Substitutions in a nanobody against a Carnobacterium protein

The target is a LURP-one-related/scramblase family protein from Carnobacterium: MSIGDKVHIYDHNEEEILSIEEKKIGFSPKYNIYQKGEKIAAVKQIKNLVAPDYEIEKVNWKIKGDVEEEDYEIKAGFNEIASFKKKWFSYGDSYVLDIKEEKDALLTLGIVIAIWGLQLD

The starting nanobody, numbered sequentially along its chain, is: QVQLQESGGGLVQAGGSLRLSCAASEHISNVIAMGWFRQAPGKEREFVAAISGSGGSTYYADSVKGRFTISRDNAKRTQYLQMSSLKPEDTAVYYCAALGADIGRNRIGLNYYWGQGTQVTVSS

The predicted pose of the binder on its target:
Amino acid sequence: MSIGDKVHIYDHNEEEILSIEEKKIGFSPKYNIYQKGEKIAAVKQIKNLVAPDYEIEKVNWKIKGDVEEEDYEIKAGFNEIASFKKKWFSYGDSYVLDIKEEKDALLTLGIVIAIWGLQLD
Amino acid sequence: QVQLQESGGGLVQAGGSLRLSCAASEHISNVIAMGWFRQAPGKEREFVAAISGSGGSTYYADSVKGRFTISRDNAKRTQYLQMSSLKPEDTAVYYCAALGADIGRNRIGLNYYWGQGTQVTVSS
Repeated sequence: MSIGDKVHIYDHNEEEILSIEEKKIGFSPKYNIYQKGEKIAAVKQIKNLVAPDYEIEKVNWKIKGDVEEEDYEIKAGFNEIASFKKKWFSYGDSYVLDIKEEKDALLTLGIVIAIWGLQLD
Repeated sequence: QVQLQESGGGLVQAGGSLRLSCAASEHISNVIAMGWFRQAPGKEREFVAAISGSGGSTYYADSVKGRFTISRDNAKRTQYLQMSSLKPEDTAVYYCAALGADIGRNRIGLNYYWGQGTQVTVSS
């Protein structure tokens, strides 16, 4: 089951700043990430014997850590781009995405949303 | 701080209709999606329906397609689930949910907001 074709993110002026769209090609769903109509990345799931893995296309970033436990990071080589983890102090289903450089924040958000979509497929 | 409150649940005969409402106590920043989940006794909570934050896209579980309709009134911070052709299998506690993003410079918070649930009982 897919949770729909598109997710849209808006800034405080209600202008769209990001969209994430599922694209099904055969048996391997992929999520494309768009900024102002331009595809800036995509995420797909790679199946293996131990656990699902995730590949990010169009940028050379890698997902490291435990996606299934909602505790992972995104890296470019040895450099940390961002981390994603559950926020225990909020007493709910809250998550924190810490990003090293402001320019990477929206793409990182798109990748996290794409991973969630892939987990629901 | 944000609270979701469901209303409109109750007892209805099979084949009947109900309309659930969900109101947010205050504005939720950058709503990614809103939706409904349900949980029957002894079962896991399951997805029912969702509507995008923009209101342009709707999504349904296969078990409710064609019978349930989700909608949103942006001006009133309210979403609705119109349930028709109800079956005993639809009996559950229905939970309203919303997913919002607080976008900062180097930190993004992703928050699910949940209602307390409203009971829907469909008698045969």

All structures and outcomes here come from computation, not measurement.

Round 1. Problem: Is Y112D, in the binder's CDR3, predicted to favour binding or disfavour it? Solution: It disfavours it. Binder Y112 makes a backbone hydrogen bond with target D93 and lies against target D93 and Y95. The variant cannot be placed with confidence. Aspartate removes the ring and brings a negative charge near target D93, and either could be the cause. The starting design stays.

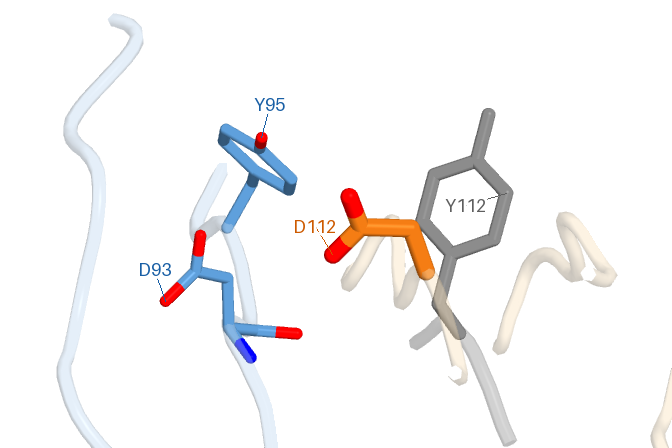
Y112D beside target D93 and Y95, with the old side chain gray, the new one orange and target residues blue. Here and below, any dashes link polar atoms that lie close in one sampled model; only those that persist from model to model count as bonds in the text.

Round 2. Problem: In the prediction, does Y59W in CDR2 undermine what the starting design does well? Solution: Yes, it undermines it. Binder Y59 only grazes target D5 and K6, and tryptophan leaves the pose uncertain. The larger ring may fit poorly by this loop, though such light contacts explain little. Tyrosine stays.

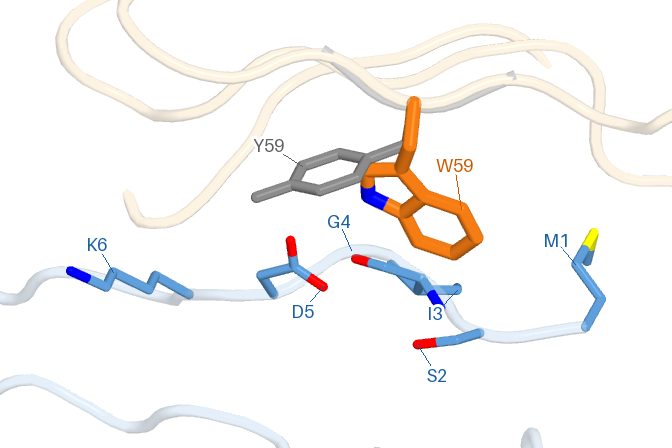
Y59W, laid onto the earlier design's pose, with target M1 through K6.

Round 3. Problem: Is A101L in CDR3 expected to make this a weaker binder? Solution: Yes, weaker. Binder A101 has no consistent contact with the target, and the leucine variant has no reliable pose. The contacts offer no reason, although leucine may be too long for the space. Alanine is kept.

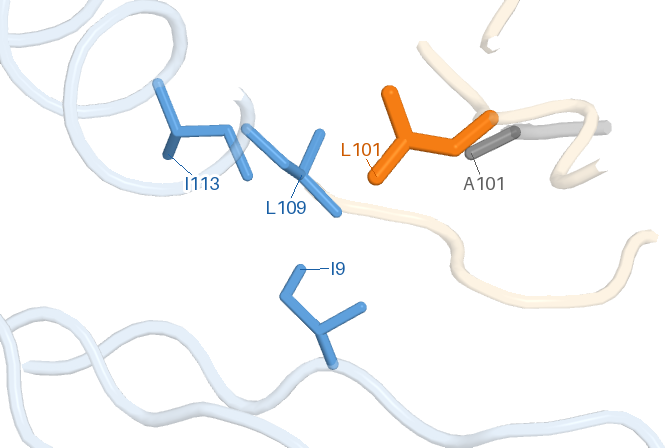
A101L with target I9, L109 and I113.

Round 4. Problem: Is the CDR3 variant R105S predicted to be better, worse or tied? Solution: Worse. Binder R105 rests against the helical target residue E102 and forms a salt bridge with it. Serine has neither the reach nor the charge to do this, which probably explains why no clear pose emerges. Arginine stays.

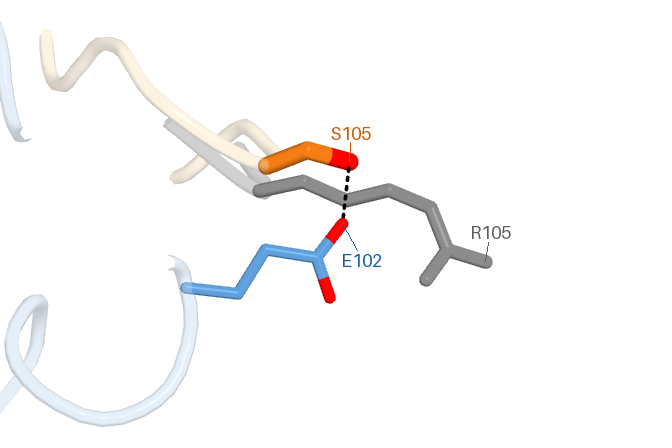
R105S with target E102.

Round 5. Problem: For predicted binding, is I32T in CDR1 an improvement or a regression? Solution: A regression. Binder I32 meets I113 on a target helix, one hydrophobic side chain against another. With threonine the binder's placement is uncertain, suggesting that a smaller, polar residue suits this surface poorly. The starting design remains the best design so far.

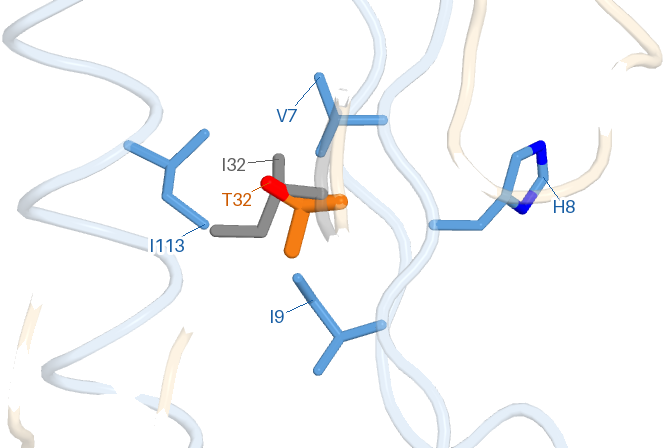
I32T, laid onto the earlier design's pose, with target V7, H8, I9 and I113.

Round 6. Problem: Could N106L in CDR3 cost the binder some of its modelled grip? Solution: No, the grip tightens. Binder N106 pairs backbone to backbone with target I99, while its side chain hydrogen-bonds to the backbone of target I99 and K100. Leucine keeps the pairing and trades the side-chain bonds for packing against target E101 and E102. Glutamate has a nonpolar stem, and covering it may be worth more than hydrogen bonds that water can also supply. N106L is carried forward.

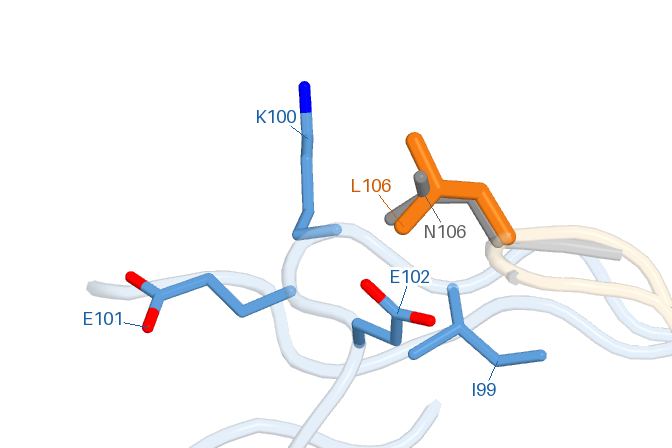
N106L with target I99, K100, E101 and E102.

Round 7. Problem: With binder L106 in place, is Y112D predicted to favour binding or disfavour it? Solution: It disfavours it strongly. Binder Y112 still bonds to the backbone of target D93 and lies against target D93 and Y95, and aspartate again gives no dependable pose. The same result in two backgrounds suggests that a short acidic side chain is a poor match here. Tyrosine stays.

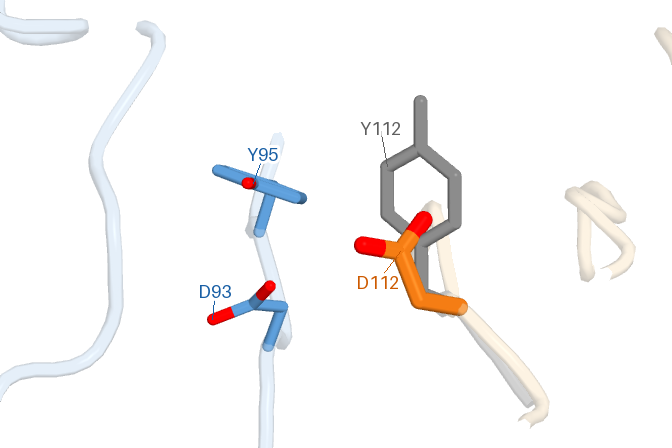
Y112D with target D93 and Y95.

Round 8. Problem: Is I103Y in CDR3 expected to undermine the best design so far? Solution: Yes, severely. Binder I103 nestles against L109 on the target helix, whereas the tyrosine variant cannot be positioned reliably. A compact aliphatic side chain probably fits this hydrophobic spot better than a long ring tipped with a hydroxyl. Isoleucine is kept.

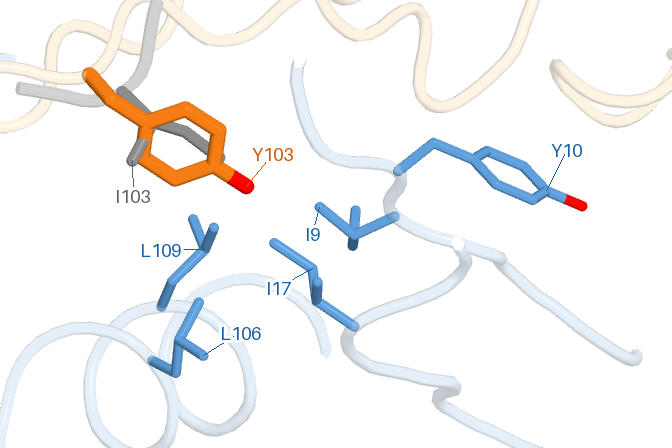
I103Y with target I9, Y10, I17, L106 and L109.

Round 9. Problem: Does V31T in CDR1 make this a weaker binder in the prediction? Solution: Yes, much weaker. Binder V31 makes no lasting target contact, yet swapping one methyl for a hydroxyl leaves the pose unresolved. The contacts do not explain this; valine may help shape its own loop. It stays.

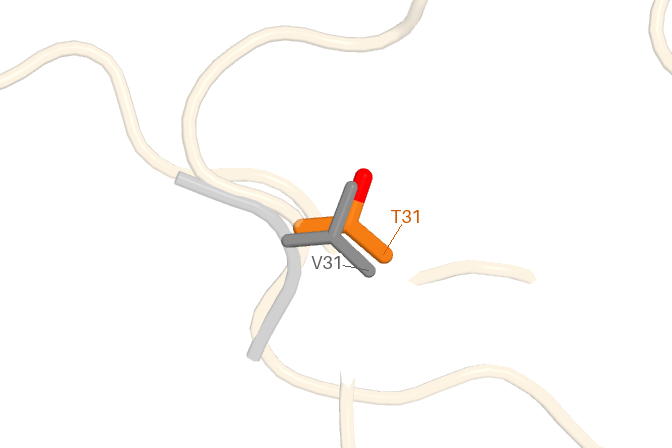
V31T, with no target residue close enough to be drawn.

Round 10. Problem: Should the CDR2 variant G53V be tagged better, worse or tied for predicted binding? Solution: Worse. Binder G53 has no regular contact with the target, and the variant lacks a trustworthy pose. Contacts give no explanation, but glycine allows backbone angles that valine resists, and the loop may need them. Glycine remains.

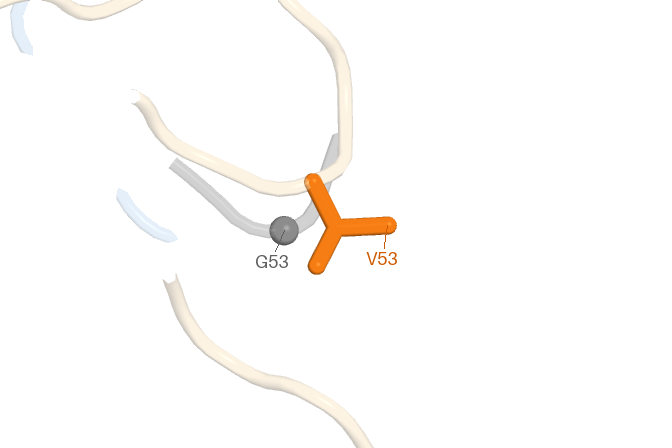
G53V, with no target residue near enough to appear.

Round 11. Problem: Is I32W in CDR1 a predicted improvement or a regression? Solution: A large regression. Binder I32 sits against target I113, and tryptophan yields no convincing pose. Together with I32T, this suggests a site that needs both hydrophobicity and moderate size. Isoleucine is retained.

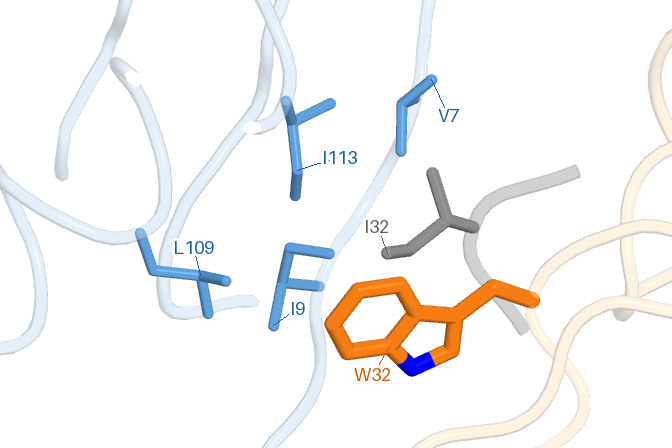
I32W with target V7, I9, L109 and I113.

Round 12. Problem: Could S54K in CDR2 loosen the binder's predicted grip? Solution: Yes, the grip loosens. Binder S54 just brushes target H8. Lysine reaches further, lying against target Y10 and forming a salt bridge with target E14. However, the binder shifts, and its N30 loses a hydrogen bond to the backbone of target Y10. The new charge pair apparently does not repay that disturbance, so serine stays.

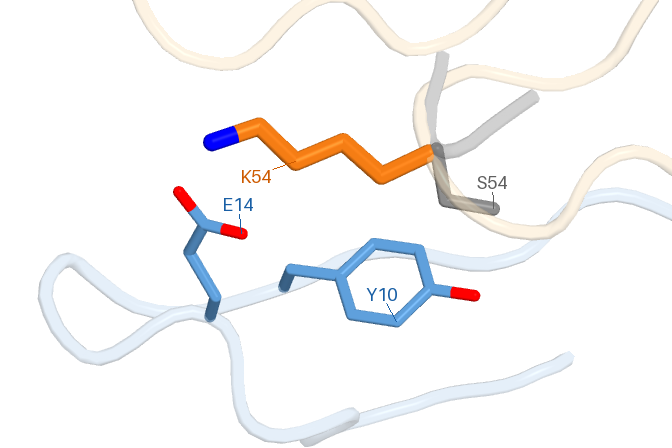
S54K with target Y10 and E14, the old binder laid onto the new pose.

Round 13. Problem: Are Y59K in CDR2 and R107P in CDR3 together predicted to favour binding or disfavour it? Solution: They disfavour it. In the best design so far, binder Y59 only skims target E22 and Y31, while binder R107 lies on target V96 and forms a salt bridge with target D98. Neither new residue holds a contact. The pose moves, and although binder A33 gains packing on target W116, binder I103 and R105 lose their packing and binder L106 loses its backbone bond to target I99. Proline, uncharged and poor at strand pairing, is a plausible cause, but the two effects cannot be separated. Neither substitution is kept.

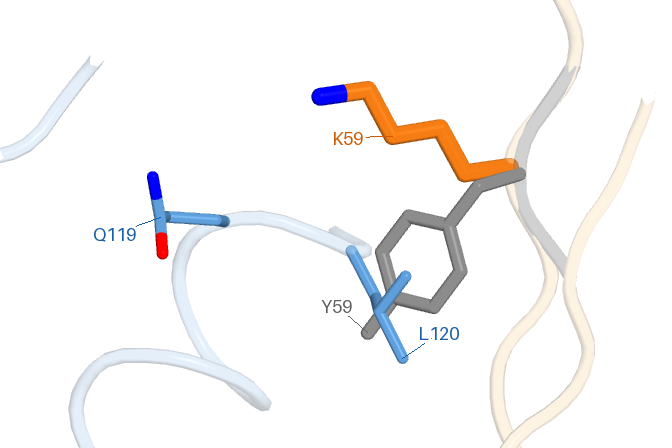
Y59K with target Q119 and L120, the old binder laid onto the new pose.

Round 14. Problem: Are M34A in CDR1 and A101V in CDR3 expected to undermine what the best design so far does well? Solution: No, they build on it. Binder position 34 makes no sustained target contact before or after. Binder A101 hardly reaches target L109, whereas valine packs against it. Binder A33 also gains contact with target W116, while binder L110 loses its packing on target Y95 and W116. Valine may fill a gap too small for the leucine of round 3, but neither substitution can be credited alone. Both are carried forward.

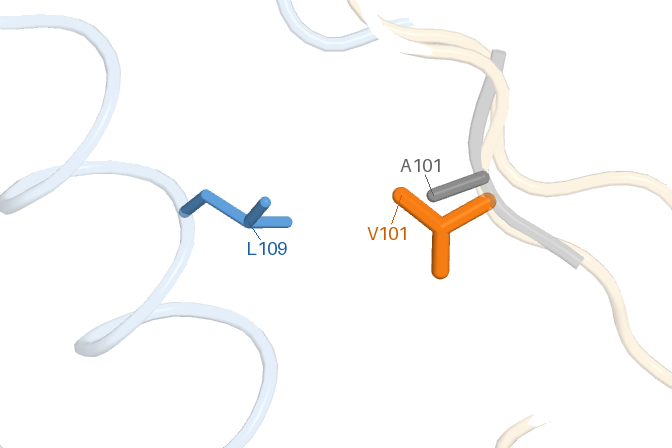
A101V with target L109.

Round 15. Problem: Do N30M in CDR1 and Y112K in CDR3 make this a weaker binder in the prediction? Solution: Yes, weaker. Methionine keeps binder N30's packing on target I9 but loses its hydrogen bond to the backbone of target Y10. Lysine keeps binder Y112's backbone bond with target D93 and its contact with target Y95, but no longer packs on target D93. Binder L110 regains target W116, while binder I32 loses target V7 and W116, and binder A33 also loses target W116. The loosened CDR1 may account for the result, though either substitution could contribute. Both are dropped.

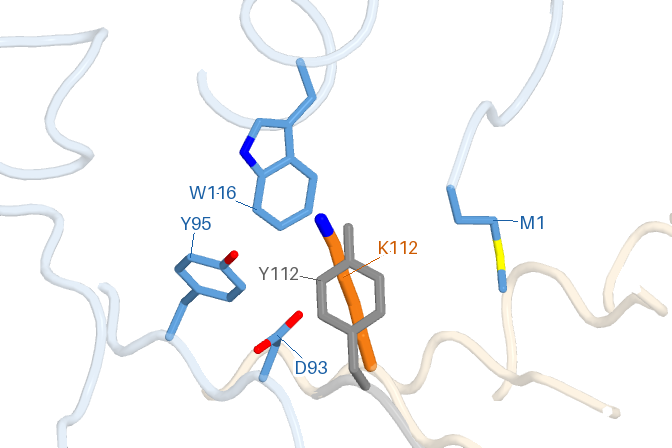
Y112K with target M1, D93, Y95 and W116.

Round 16. Problem: Is the CDR3 variant L99K predicted to be better, worse or tied? Solution: Better. Binder L99 packs against target W116. Lysine keeps that contact, extends along target G117 and L120, and hydrogen-bonds to the backbone of target W116 and Q119. Its carbon chain can stand in for leucine, while its amino group probably suits the free carbonyls where the target helix ends. Binder I32 gains target G117, and framework residue F37 gains target L120 and D121. These gains seem to outweigh the lost contacts of binder I32 and A33 with target W116, and of binder V101 with target L109. L99K is carried forward.

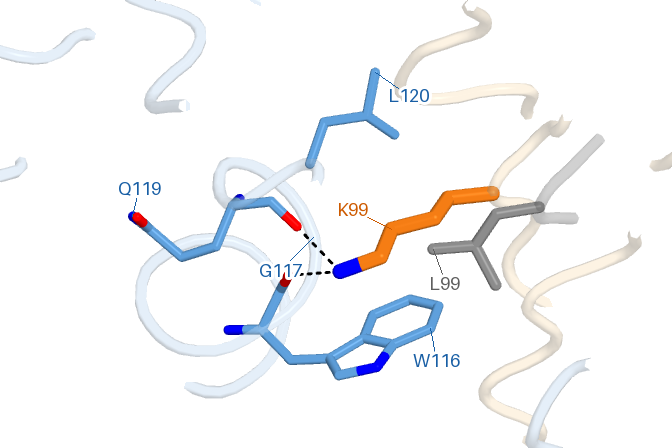
L99K with target W116, G117, Q119 and L120.

Round 17. Problem: For predicted binding, are N30K in CDR1 and L106Y in CDR3 together an improvement or a regression? Solution: A large regression. Binder N30 touches target I9 and hydrogen-bonds to the backbone of target Y10, while binder L106 pairs with target I99 and rests on target E101 and E102. The variant has no credible pose. Lysine may overshoot the backbone that asparagine reaches, or tyrosine may crowd the glutamates, and this round cannot tell which. Neither is kept.

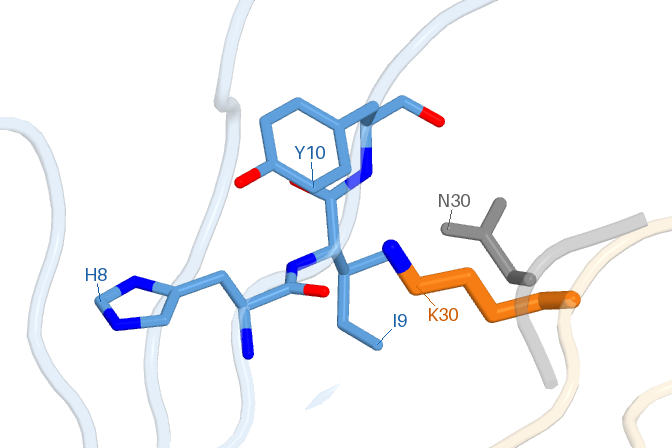
N30K, laid onto the earlier design's pose, with target H8, I9 and Y10.

The best design overall comes from round 16 and carries M34A, L99K, A101V and N106L. It is predicted to bind far better than the start, with moderate confidence in the modelled interface.

Its sequence is: QVQLQESGGGLVQAGGSLRLSCAASEHISNVIAAGWFRQAPGKEREFVAAISGSGGSTYYADSVKGRFTISRDNAKRTQYLQMSSLKPEDTAVYYCAAKGVDIGRLRIGLNYYWGQGTQVTVSS

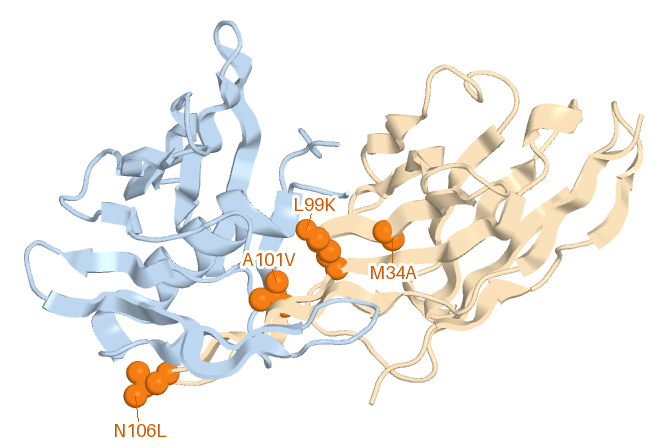
The whole final complex, with the target pale blue, the binder pale orange and the side chains that differ from the start as orange spheres.

Against this target, the predictions favour a CDR3 that pairs like an extra strand, with the backbone of binder L106, I108, L110 and Y112 bonded to target I99, L97, Y95 and D93. Along it they favour arginines at binder positions 105 and 107, facing target E102 and D98, leucine at 106 and tyrosine at 112. Aliphatic side chains at binder positions 32, 103, 108 and 110 cover the hydrophobic surface around target L109, V112, I113 and W116. Lysine at binder position 99 reaches the backbone at the end of that helix, and valine at 101 is favoured in combination with alanine at 34. At the edges, binder N30 bonds to the backbone of target Y10, and binder S52, S54, S57 and Y59 offer hydroxyls around target D5.

In the binder, the predictions argue against larger rings at positions 32, 59 and 103, threonine at 31 or 32, valine at 53, leucine at 101, serine at 105 and aspartate at 112. They also discourage lysine at 54, whose salt bridge comes with a shifted pose. Replacing N30 or putting proline at 107 looks risky too, though those changes appear only alongside other substitutions.